The target is a bacterial clan AA aspartic protease, or possibly one domain of it; enzymes of this class cut peptide chains with the help of catalytic aspartates. Its sequence is: MKAVLRGEIRNSIPYFRYRLGSDGTLELSSRHGNEITADTGFSGTIALPEETLERMAVEFAAVEEFRLADGQRVELPIFWGTVNLNGEEIETWFIPGDPLVGMEFFEVAGTQLNLDFKTGTIDLKR

The binder is a 78-residue helical miniprotein, and it began as: MDDKMLIKAFKINAPGIKKEAQKDKDALKEYVIKLRDKFREQFGKTSYSEEIVEKMRKIMKDKGLSDDQIDFVLEILN

Predicted structure:
């Protein structure tokens, strides 16, 4: 298996990086952009701030229920859009929120999520 | 359900409305009908209050749609 996305662990929190593409896609990057938390407690795909979503080429798809960490359930709008990962376009769902990448995205985009606390790295592998 | 959630969804979708409006009127119509059907399905609304319509107008105007384009979109949605 080879890493398709690499990130850093800082203060026990794993991060990847993201930036907006000029075509309204989300680029996930090993090297460039703002931090996005890799959150295995988030069952969805990708959360991004409302302001960020407003700058993307996304389409409202549905209202779905999500479970918060404290067990509360909330309804959120989800949006169909595109992630660019190493030049590959992956169509997926987005929700408004703090920047998070969740379990559904890891499952779609890779086969293994590796956290190495000795080196302070996180890798999404395919 | 929730007028705040509907406005949030509309605001996030407004750039798509503008993009289709720049193509041609048929593209805009098709996009807005799809959005309308999604809103009806998900929020259970077939018409909107004056407050909501005015928020939608402001959002579209801020994105640079013309008054004629805004009226066209609202005629389909509302």
């Amino acid at each position: 298996m080879k890493a398709v996305l690499r990130g850093e662990i800082r203060n026990s929190i794993p991060y990847f990086r993201y930036r907006l593409g000029s075509d309204g896609t989300l680029e996930l990057s090993s090297r460039h952009g703002n931090e996005i938390t890799a959150d295995t407690g988030f069952s969805g795909t990708i959360a991004l701030p409302e302001e960020t979503l407003e700058r993307m080429a996304v389409e409202f798809a549905a209202v779905e229920e999500f479970r918060l960490a404290d067990g509360q359930r909330v309804e959120l709008p989800i949006f169909w859009g595109t992630v660019n990962l190493n030049g590959e376009e992956i169509e997926t769902w987005f929700i408004p929120g703090d920047p998070l990448v969740g379990m559904e995205f890891f499952e779609v985009a890779g086969t293994q999520l590796n956290l190495d606390f000795k080196t302070g790295t996180i890798d999404l592998k395919r | 359900m929730d007028d705040k959630m509907l406005i949030k969804a509309f605001k996030i979708n407004a750039p798509g409305i503008k993009k289709e409006a720049q193509k041609d009127k048929d593209a805009l119509k098709e996009y807005v009908i799809k959005l309308r059907d999604k809103f009806r399905e998900q929020f259970g609304k077939t018409s909107y209050s004056e407050e909501i319509v005015e928020k939608m107008r402001k959002i579209m105007k801020d994105k640079g749609l013309s008054d004629d384009q805004i009226d066209f979109v609202l005629e389909i949605l509302n």

In the starting model, two of the binder's helices lay against the target. On helix 1, Met5 rested among the target's Val63, Glu75, Leu76 and Pro77, while Ala9 and Ile12 reached Phe79, with Phe60 beside Ala9 and Leu53 beside Ile12. Lys11 formed a salt bridge with the target's Glu54, and Asn13 hydrogen-bonded to the backbone of Phe60. On helix 2, Leu35, Lys38, Phe39, Gln42 and Phe43 all touched Phe60, and Lys34 paired with Glu59. The site therefore offers greasy and aromatic surface edged with acidic residues. Every structure and outcome described here was computed, not measured, and no experiment has yet checked any of these effects.

The first design combined two swaps, Lys11→Tyr on helix 1 and Lys38→Arg on helix 2. Together they ranked worse in predicted binding, so the parent sequence stayed as it was. Lys11 had paired with the target's Glu54, and Lys38 had lain against Phe60. The model settled on no reliable placement for either new side chain. Tyrosine carries no charge to pair with Glu54, which may have contributed, but the two effects cannot be separated.

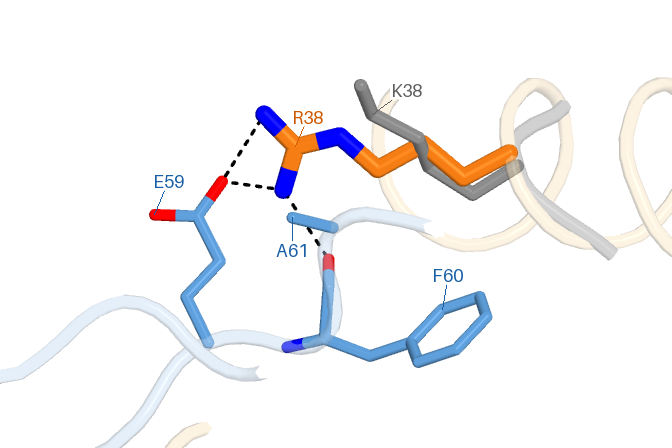
Close-up of Lys38→Arg near the target's Glu59, Phe60 and Ala61, with the old side chain in gray, the new one in orange and the target's residues in blue. Here and below, any dashes link polar atoms that lie close in one sampled model; some don't hold up in repeat predictions, and the text doesn't count them.

The next design paired Met1→Gln, in the loop before helix 1, with Leu35→Tyr on helix 2. It was a poorer predicted binder than the parent sequence, which was kept. Met1 had only grazed the target's Glu75, and Gln1 found no lasting contact. Tyr35 still lay against Phe60, as Leu35 had, but the binder's nearby Phe43 lost its own contact with Phe60. The bulkier tyrosine may have disturbed that shared packing, though the pair of swaps leaves this open.

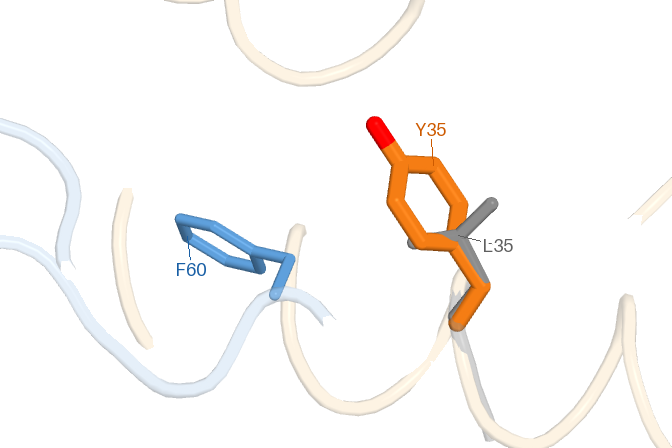
Close-up of Leu35→Tyr beside the target's Phe60.

Pro15→Lys, on helix 1, was then joined with Lys38→Arg on helix 2. Predicted binding improved, and this design became the new parent sequence. Pro15 had touched the target's Glu54; Lys15 moved to Arg55 and Met56. Lys38 had met only Phe60, whereas Arg38 reached Glu59, Phe60 and Ala61, formed a salt bridge with Glu59 and hydrogen-bonded to the backbone of Phe60. Arginine's positive charge suits an acidic neighbor, a likely part of the gain, but Lys15 came with it and may share the credit.

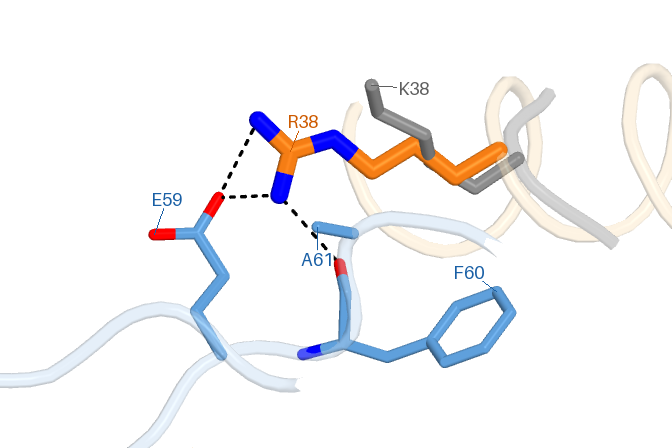
Close-up of Lys38→Arg with the target's Glu59, Phe60 and Ala61.

Another design carried Asn13→Tyr on helix 1 and Phe39→Val on helix 2. Its predicted affinity was far lower, and the parent sequence was retained. Asn13 had contacted the target's Glu59 and hydrogen-bonded to the backbone of Phe60, while Phe39 had packed against Phe60. Neither replacement was placed with confidence. Valine is smaller than phenylalanine and tyrosine much larger than asparagine, so both fits probably changed, but the design does not show which swap cost more.

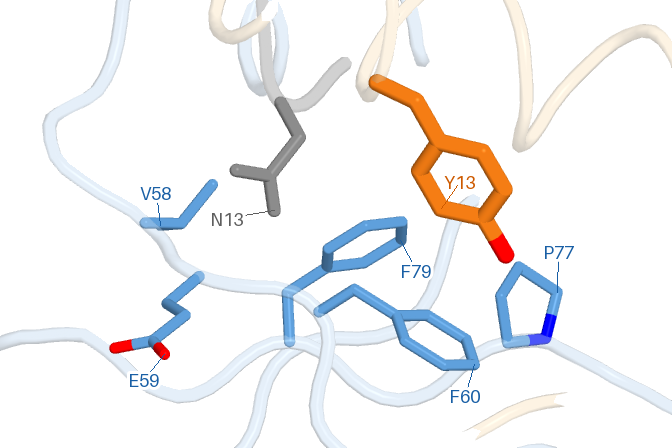
Close-up of Asn13→Tyr with the target's Val58, Glu59, Phe60, Pro77 and Phe79.

Two helix 2 positions changed together next: Leu35→Pro and Phe43→Glu. The pair was computed to be strongly unfavorable, and the parent sequence did not change. Leu35 had rested on the target's Phe60, and Phe43 on Phe60 and Val63. Both new side chains lacked a dependable position in the model. Proline tends to disrupt helices, and glutamate puts a charge where a greasy ring had been; either could plausibly account for the loss.

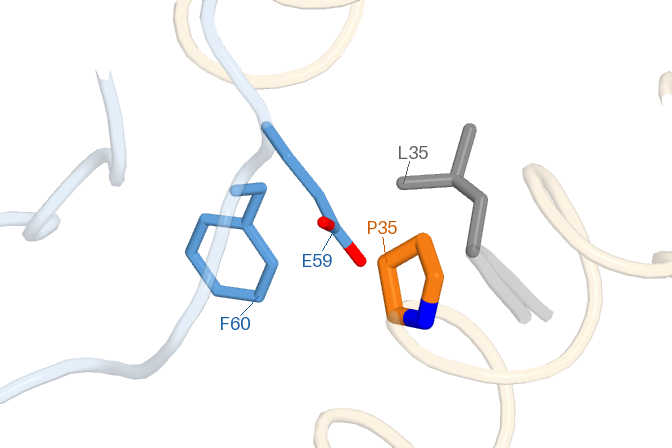
Close-up of Leu35→Pro near the target's Glu59 and Phe60.

Arg38→Gln, on helix 2, was tested alone. This single swap ranked far worse in predicted binding, leaving the parent sequence in place. Arg38 had touched the target's Glu59, Phe60 and Ala61, with a salt bridge to Glu59 and a hydrogen bond to the backbone of Phe60. Gln38 kept only the packing on Phe60. Glutamine is polar but uncharged, so it could not replace the salt bridge, which probably explains much of the drop.

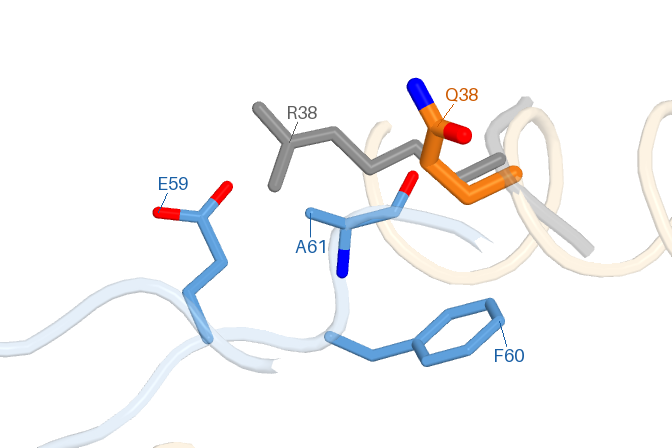
Close-up of Arg38→Gln with the target's Glu59, Phe60 and Ala61.

Near the start of helix 1, Met5→Tyr was also made on its own. Predicted binding was greatly reduced, and the parent sequence carried on. Met5 had nestled against the target's Val63, Glu75 and Pro77. Tyr5 had no trustworthy placement there. A larger, more rigid aromatic side chain may simply not fit the space that methionine filled.

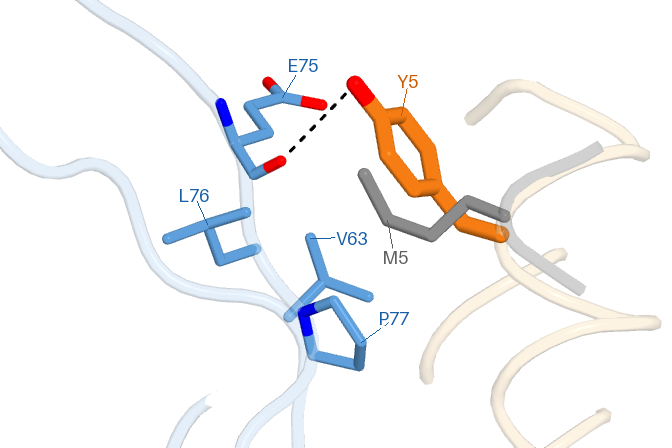
Close-up of Met5→Tyr with the target's Val63, Glu75, Leu76 and Pro77.

One turn further along helix 1, Lys8→Arg was the only swap. It ranked better in predicted binding and was taken up as the new parent sequence. Lys8 had touched the target's Glu50 and formed a salt bridge with it. Arg8 kept both and added contacts with Pro77 and Pro96. Ile12 regained contact with Glu50, though Met5 gave up Val63. The charge was conserved, so the larger side chain's wider reach is the likelier source of the benefit.

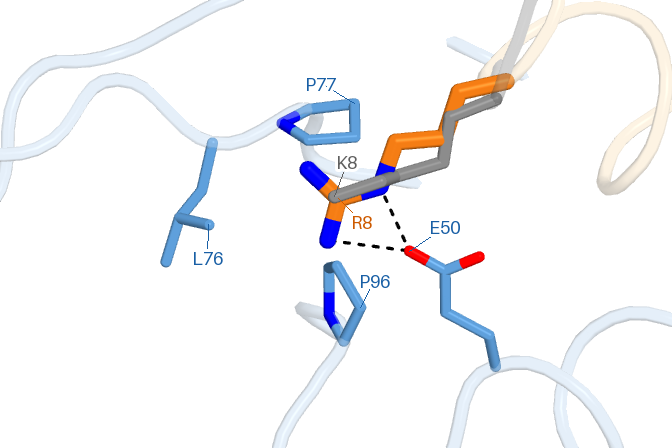
Close-up of Lys8→Arg with the target's Glu50, Leu76, Pro77 and Pro96.

The following design joined Arg38→Phe on helix 2 with Lys63→Arg on helix 3. It was a far poorer predicted binder, so the parent sequence stood. Arg38 had held Glu59 through a salt bridge and the backbone of Phe60 through a hydrogen bond; Lys63 had hydrogen-bonded to the backbone of the target's Glu54. Neither new side chain settled convincingly. Phenylalanine can form neither of Arg38's polar links, a probable cost, although the part played by Arg63 is unknown.

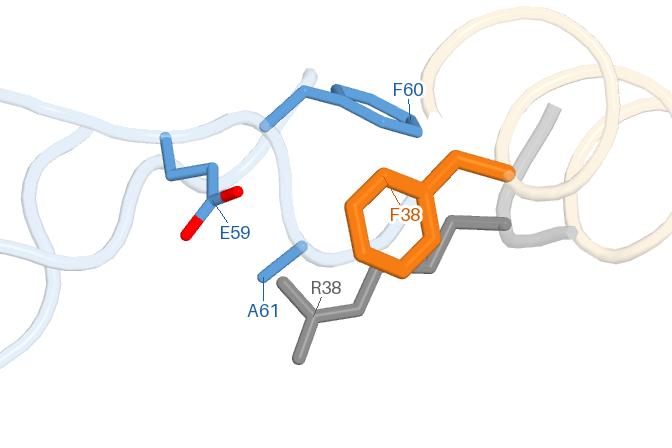
Close-up of Arg38→Phe with the target's Glu59, Phe60 and Ala61.

Position 5 on helix 1 was revisited with Met5→Leu alone. The swap was computed to be unfavorable, and the parent sequence was unchanged. Met5 was then touching the target's Glu75 and Pro77. Leu5 touched both and also Val63 and Leu76, so the contacts do not explain the result; on their face they point the other way.

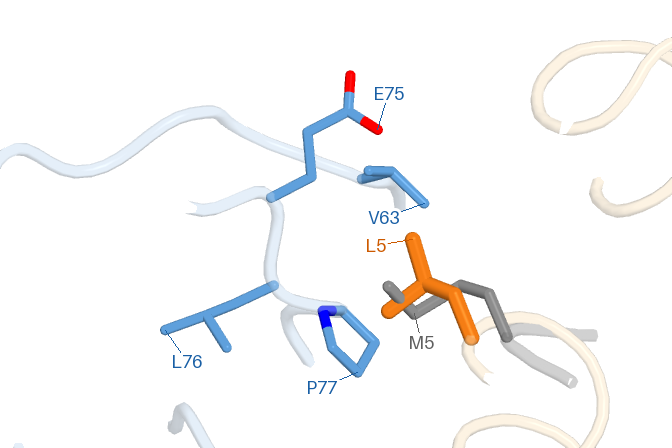
Close-up of Met5→Leu with the target's Val63, Glu75, Leu76 and Pro77.

Asn13→Val, on helix 1, was another single swap. Predicted binding was about the same, and the parent sequence was kept. Asn13 had lain against the target's Glu59 and hydrogen-bonded to the backbone of Phe60. Val13 lost that bond but packed on Glu59, Phe60 and Phe79. Elsewhere, Lys34 and Arg38 lost contact with Glu59, including Arg38's salt bridge. Added greasy contact may have roughly offset the lost polar ones.

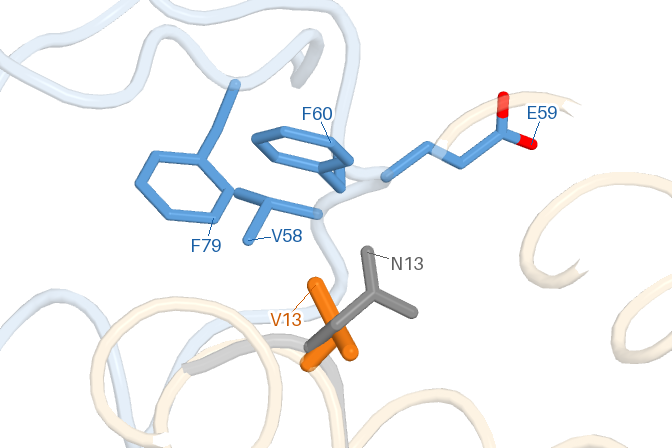
Close-up of Asn13→Val with the target's Val58, Glu59, Phe60 and Phe79.

In the loop at the front of the binder, Met1→Pro was tried by itself. Predicted affinity was higher, and the design became the parent sequence. Met1 had rested on the target's Val63, and Pro1 did the same. With the listed contact unchanged, the interface offers no clear reason for the improvement.

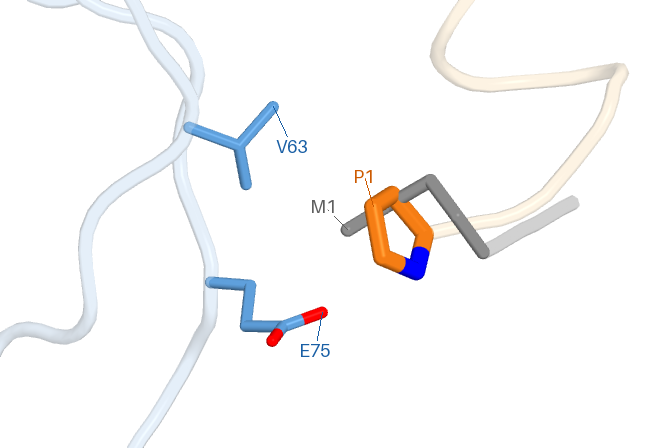
Close-up of Met1→Pro with the target's Val63 and Glu75.

Two helix 2 swaps came next, Tyr31→Ser and Phe39→Leu. The combination ranked better in predicted binding and replaced the parent sequence. Tyr31 had hydrogen-bonded to the backbone of the target's Val58 and touched Glu59; Ser31 made no steady contact. Leu39 still packed on Phe60, as Phe39 had. On helix 1, Lys11 regained its salt bridge with Glu54 and Asn13 gained Phe60, while Lys34 and Arg38 lost packing on Glu59. Leucine evidently preserved the greasy contact, but the contacts do not show which swap helped.

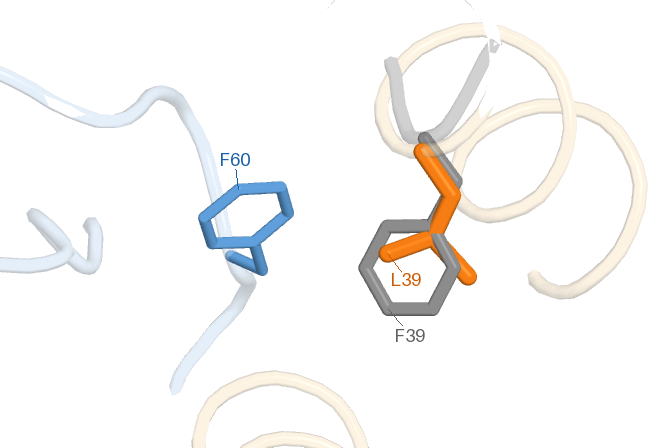
Close-up of Phe39→Leu beside the target's Phe60.

Helix 1 then received Lys15→Asp and Lys19→Phe together. The design was a poorer predicted binder, and the parent sequence remained. Lys15 had touched the target's Arg55 and Met56; Asp15 kept only Arg55. Lys19 had hydrogen-bonded to the backbone of Asp23, whereas Phe19 packed on Asp23, Gly24 and Ala57. Asn13 regained Glu59, but Lys11 lost its salt bridge with Glu54. Phenylalanine's side chain cannot hydrogen-bond as lysine's did, which may be one cost among several.

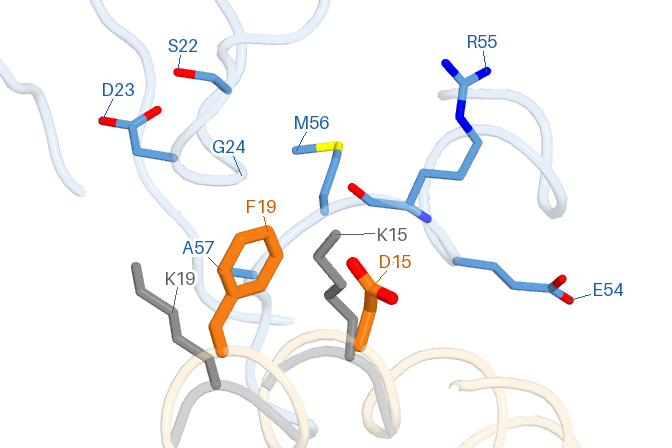
Close-up of Lys19→Phe and Lys15→Asp with the target's Ser22, Asp23, Gly24, Glu54, Arg55, Met56 and Ala57.

The neighboring pair Lys15→Asn and Gly16→Ala, also on helix 1, formed the next design. Predicted binding improved, and the parent sequence was updated. Lys15 had packed on the target's Arg55 and Met56; Asn15 stayed on Arg55 and hydrogen-bonded to the backbone of both. Gly16 had made no steady contact, while Ala16 touched Ala57. There were losses too: Lys11's salt bridge with Glu54, Arg38's with Glu59, and Lys19's hydrogen bond to Asp23, although Lys19 now met Ala57. The new contacts at 15 and 16 may have outweighed them, with the credit shared.

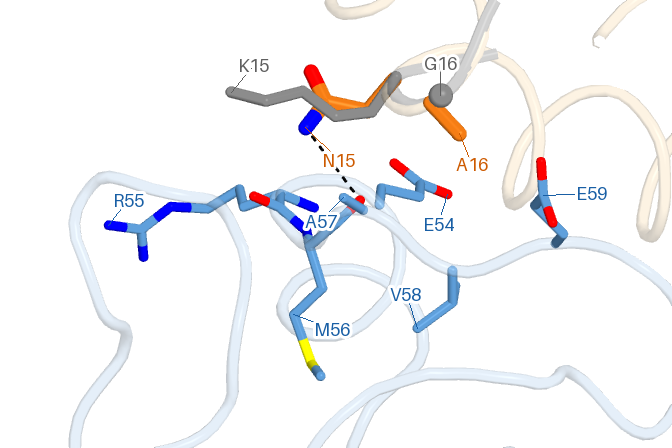
Close-up of Lys15→Asn and Gly16→Ala with the target's Glu54, Arg55, Met56, Ala57, Val58 and Glu59.

Ala16→Met on helix 1 was combined with Phe43→Tyr on helix 2. This design ranked worse in predicted binding, and the parent sequence was left alone. Ala16 had touched only the target's Ala57; Met16 added Val58 and Glu59. Phe43, however, had packed on Phe60 and Val63, and Tyr43 kept just a faint contact with Val63. Tyrosine's added polar group may suit that greasy spot poorly, though Met16 cannot be cleared of blame.

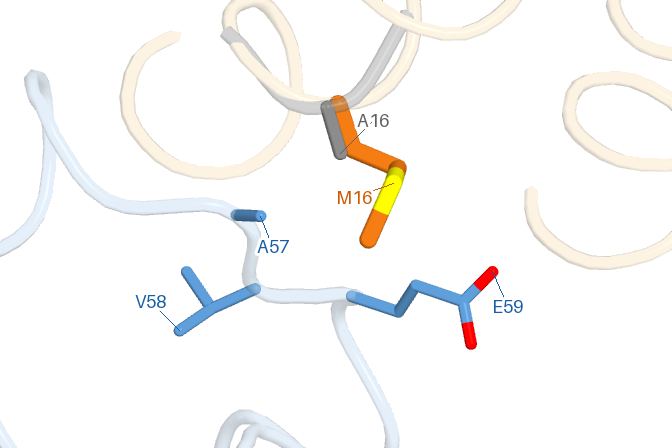
Close-up of Ala16→Met with the target's Ala57, Val58 and Glu59.

A further design brought together Ala9→Val on helix 1 and Leu39→Ile on helix 2. Its predicted binding was essentially unchanged, so the parent sequence was not replaced. Ala9 had packed on the target's Phe60, and Val9 added Pro77. Leu39 had also packed on Phe60, but Ile39 hardly met it, and Asn13 lost its packing there. The gain and the losses may have canceled out.

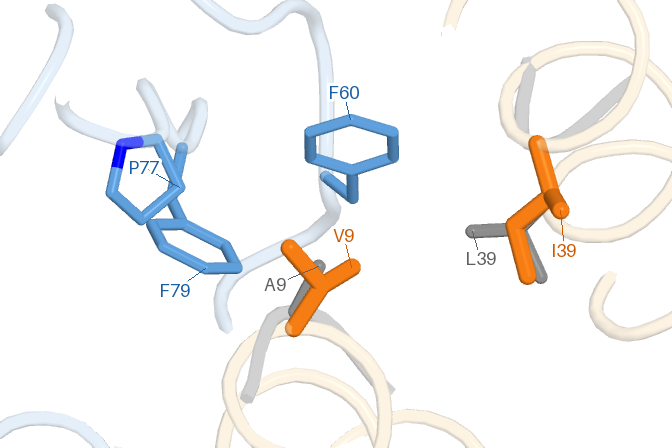
Close-up of Ala9→Val and Leu39→Ile with the target's Phe60, Pro77 and Phe79.

Lys34→Tyr, on helix 2, was examined alone. It ranked level with the parent sequence in predicted binding and was not carried forward. Lys34 had formed a salt bridge with the target's Glu59. Tyr34 instead packed on Glu59 and hydrogen-bonded to the backbone of Phe60, while Arg38 lost its own hydrogen bond there. One set of polar contacts seems to have stood in for another.

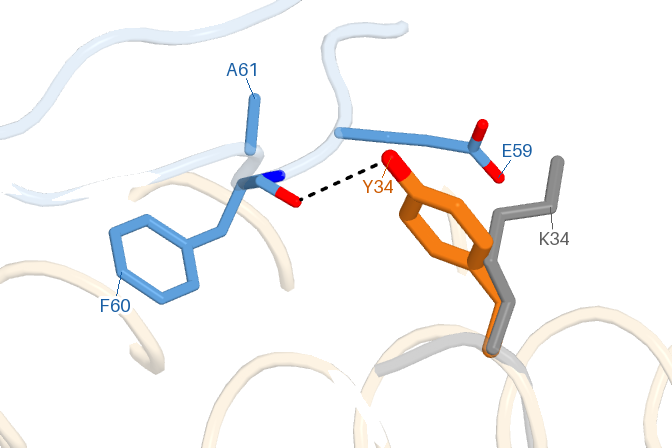
Close-up of Lys34→Tyr with the target's Glu59, Phe60 and Ala61.

The overall best was therefore the design that introduced Asn15 and Ala16, predicted to bind far better than the starting one. Its sequence is: PDDKMLIRAFKINANAIKKEAQKDKDALKESVIKLRDRLREQFGKTSYSEEIVEKMRKIMKDKGLSDDQIDFVLEILN

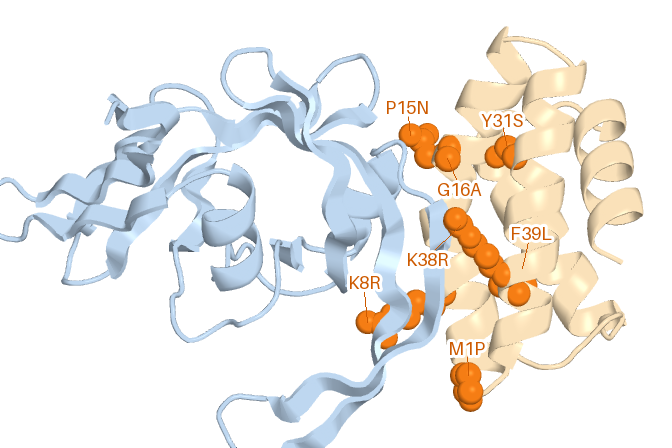
The whole final complex, with the target in pale blue, the binder in pale orange and the side chains that differ from the start as orange spheres.

Taken together, the predictions favor a binder that covers the target's Phe60 with greasy side chains and meets its acidic rim with positive charge. Position 38 favors arginine: glutamine alone was far worse, and phenylalanine failed in a pair. Position 8 also favors arginine, which beat lysine in a clean comparison beside Glu50. Position 5 favors methionine over both tyrosine and leucine, even though leucine's contacts looked good.

Other lessons are softer because swaps came together. Leucine at 35 and phenylalanine at 43 appear worth keeping against Phe60, with proline, glutamate and tyrosine there all belonging to poorer designs. Leucine serves well at 39. Asparagine at 15 and alanine at 16 worked as a pair beside Arg55 and Ala57, and lysine at 11, facing Glu54, looks safer than tyrosine. Positions 13 and 34 are more tolerant, since valine and tyrosine respectively changed little. Proline at 1 is favored for reasons the contacts do not reveal. Above all, the predictions advise against giving up arginine's charge at 38 or forcing a bulky ring into position 5, and they warn that a longer list of contacts does not guarantee a better predicted binder.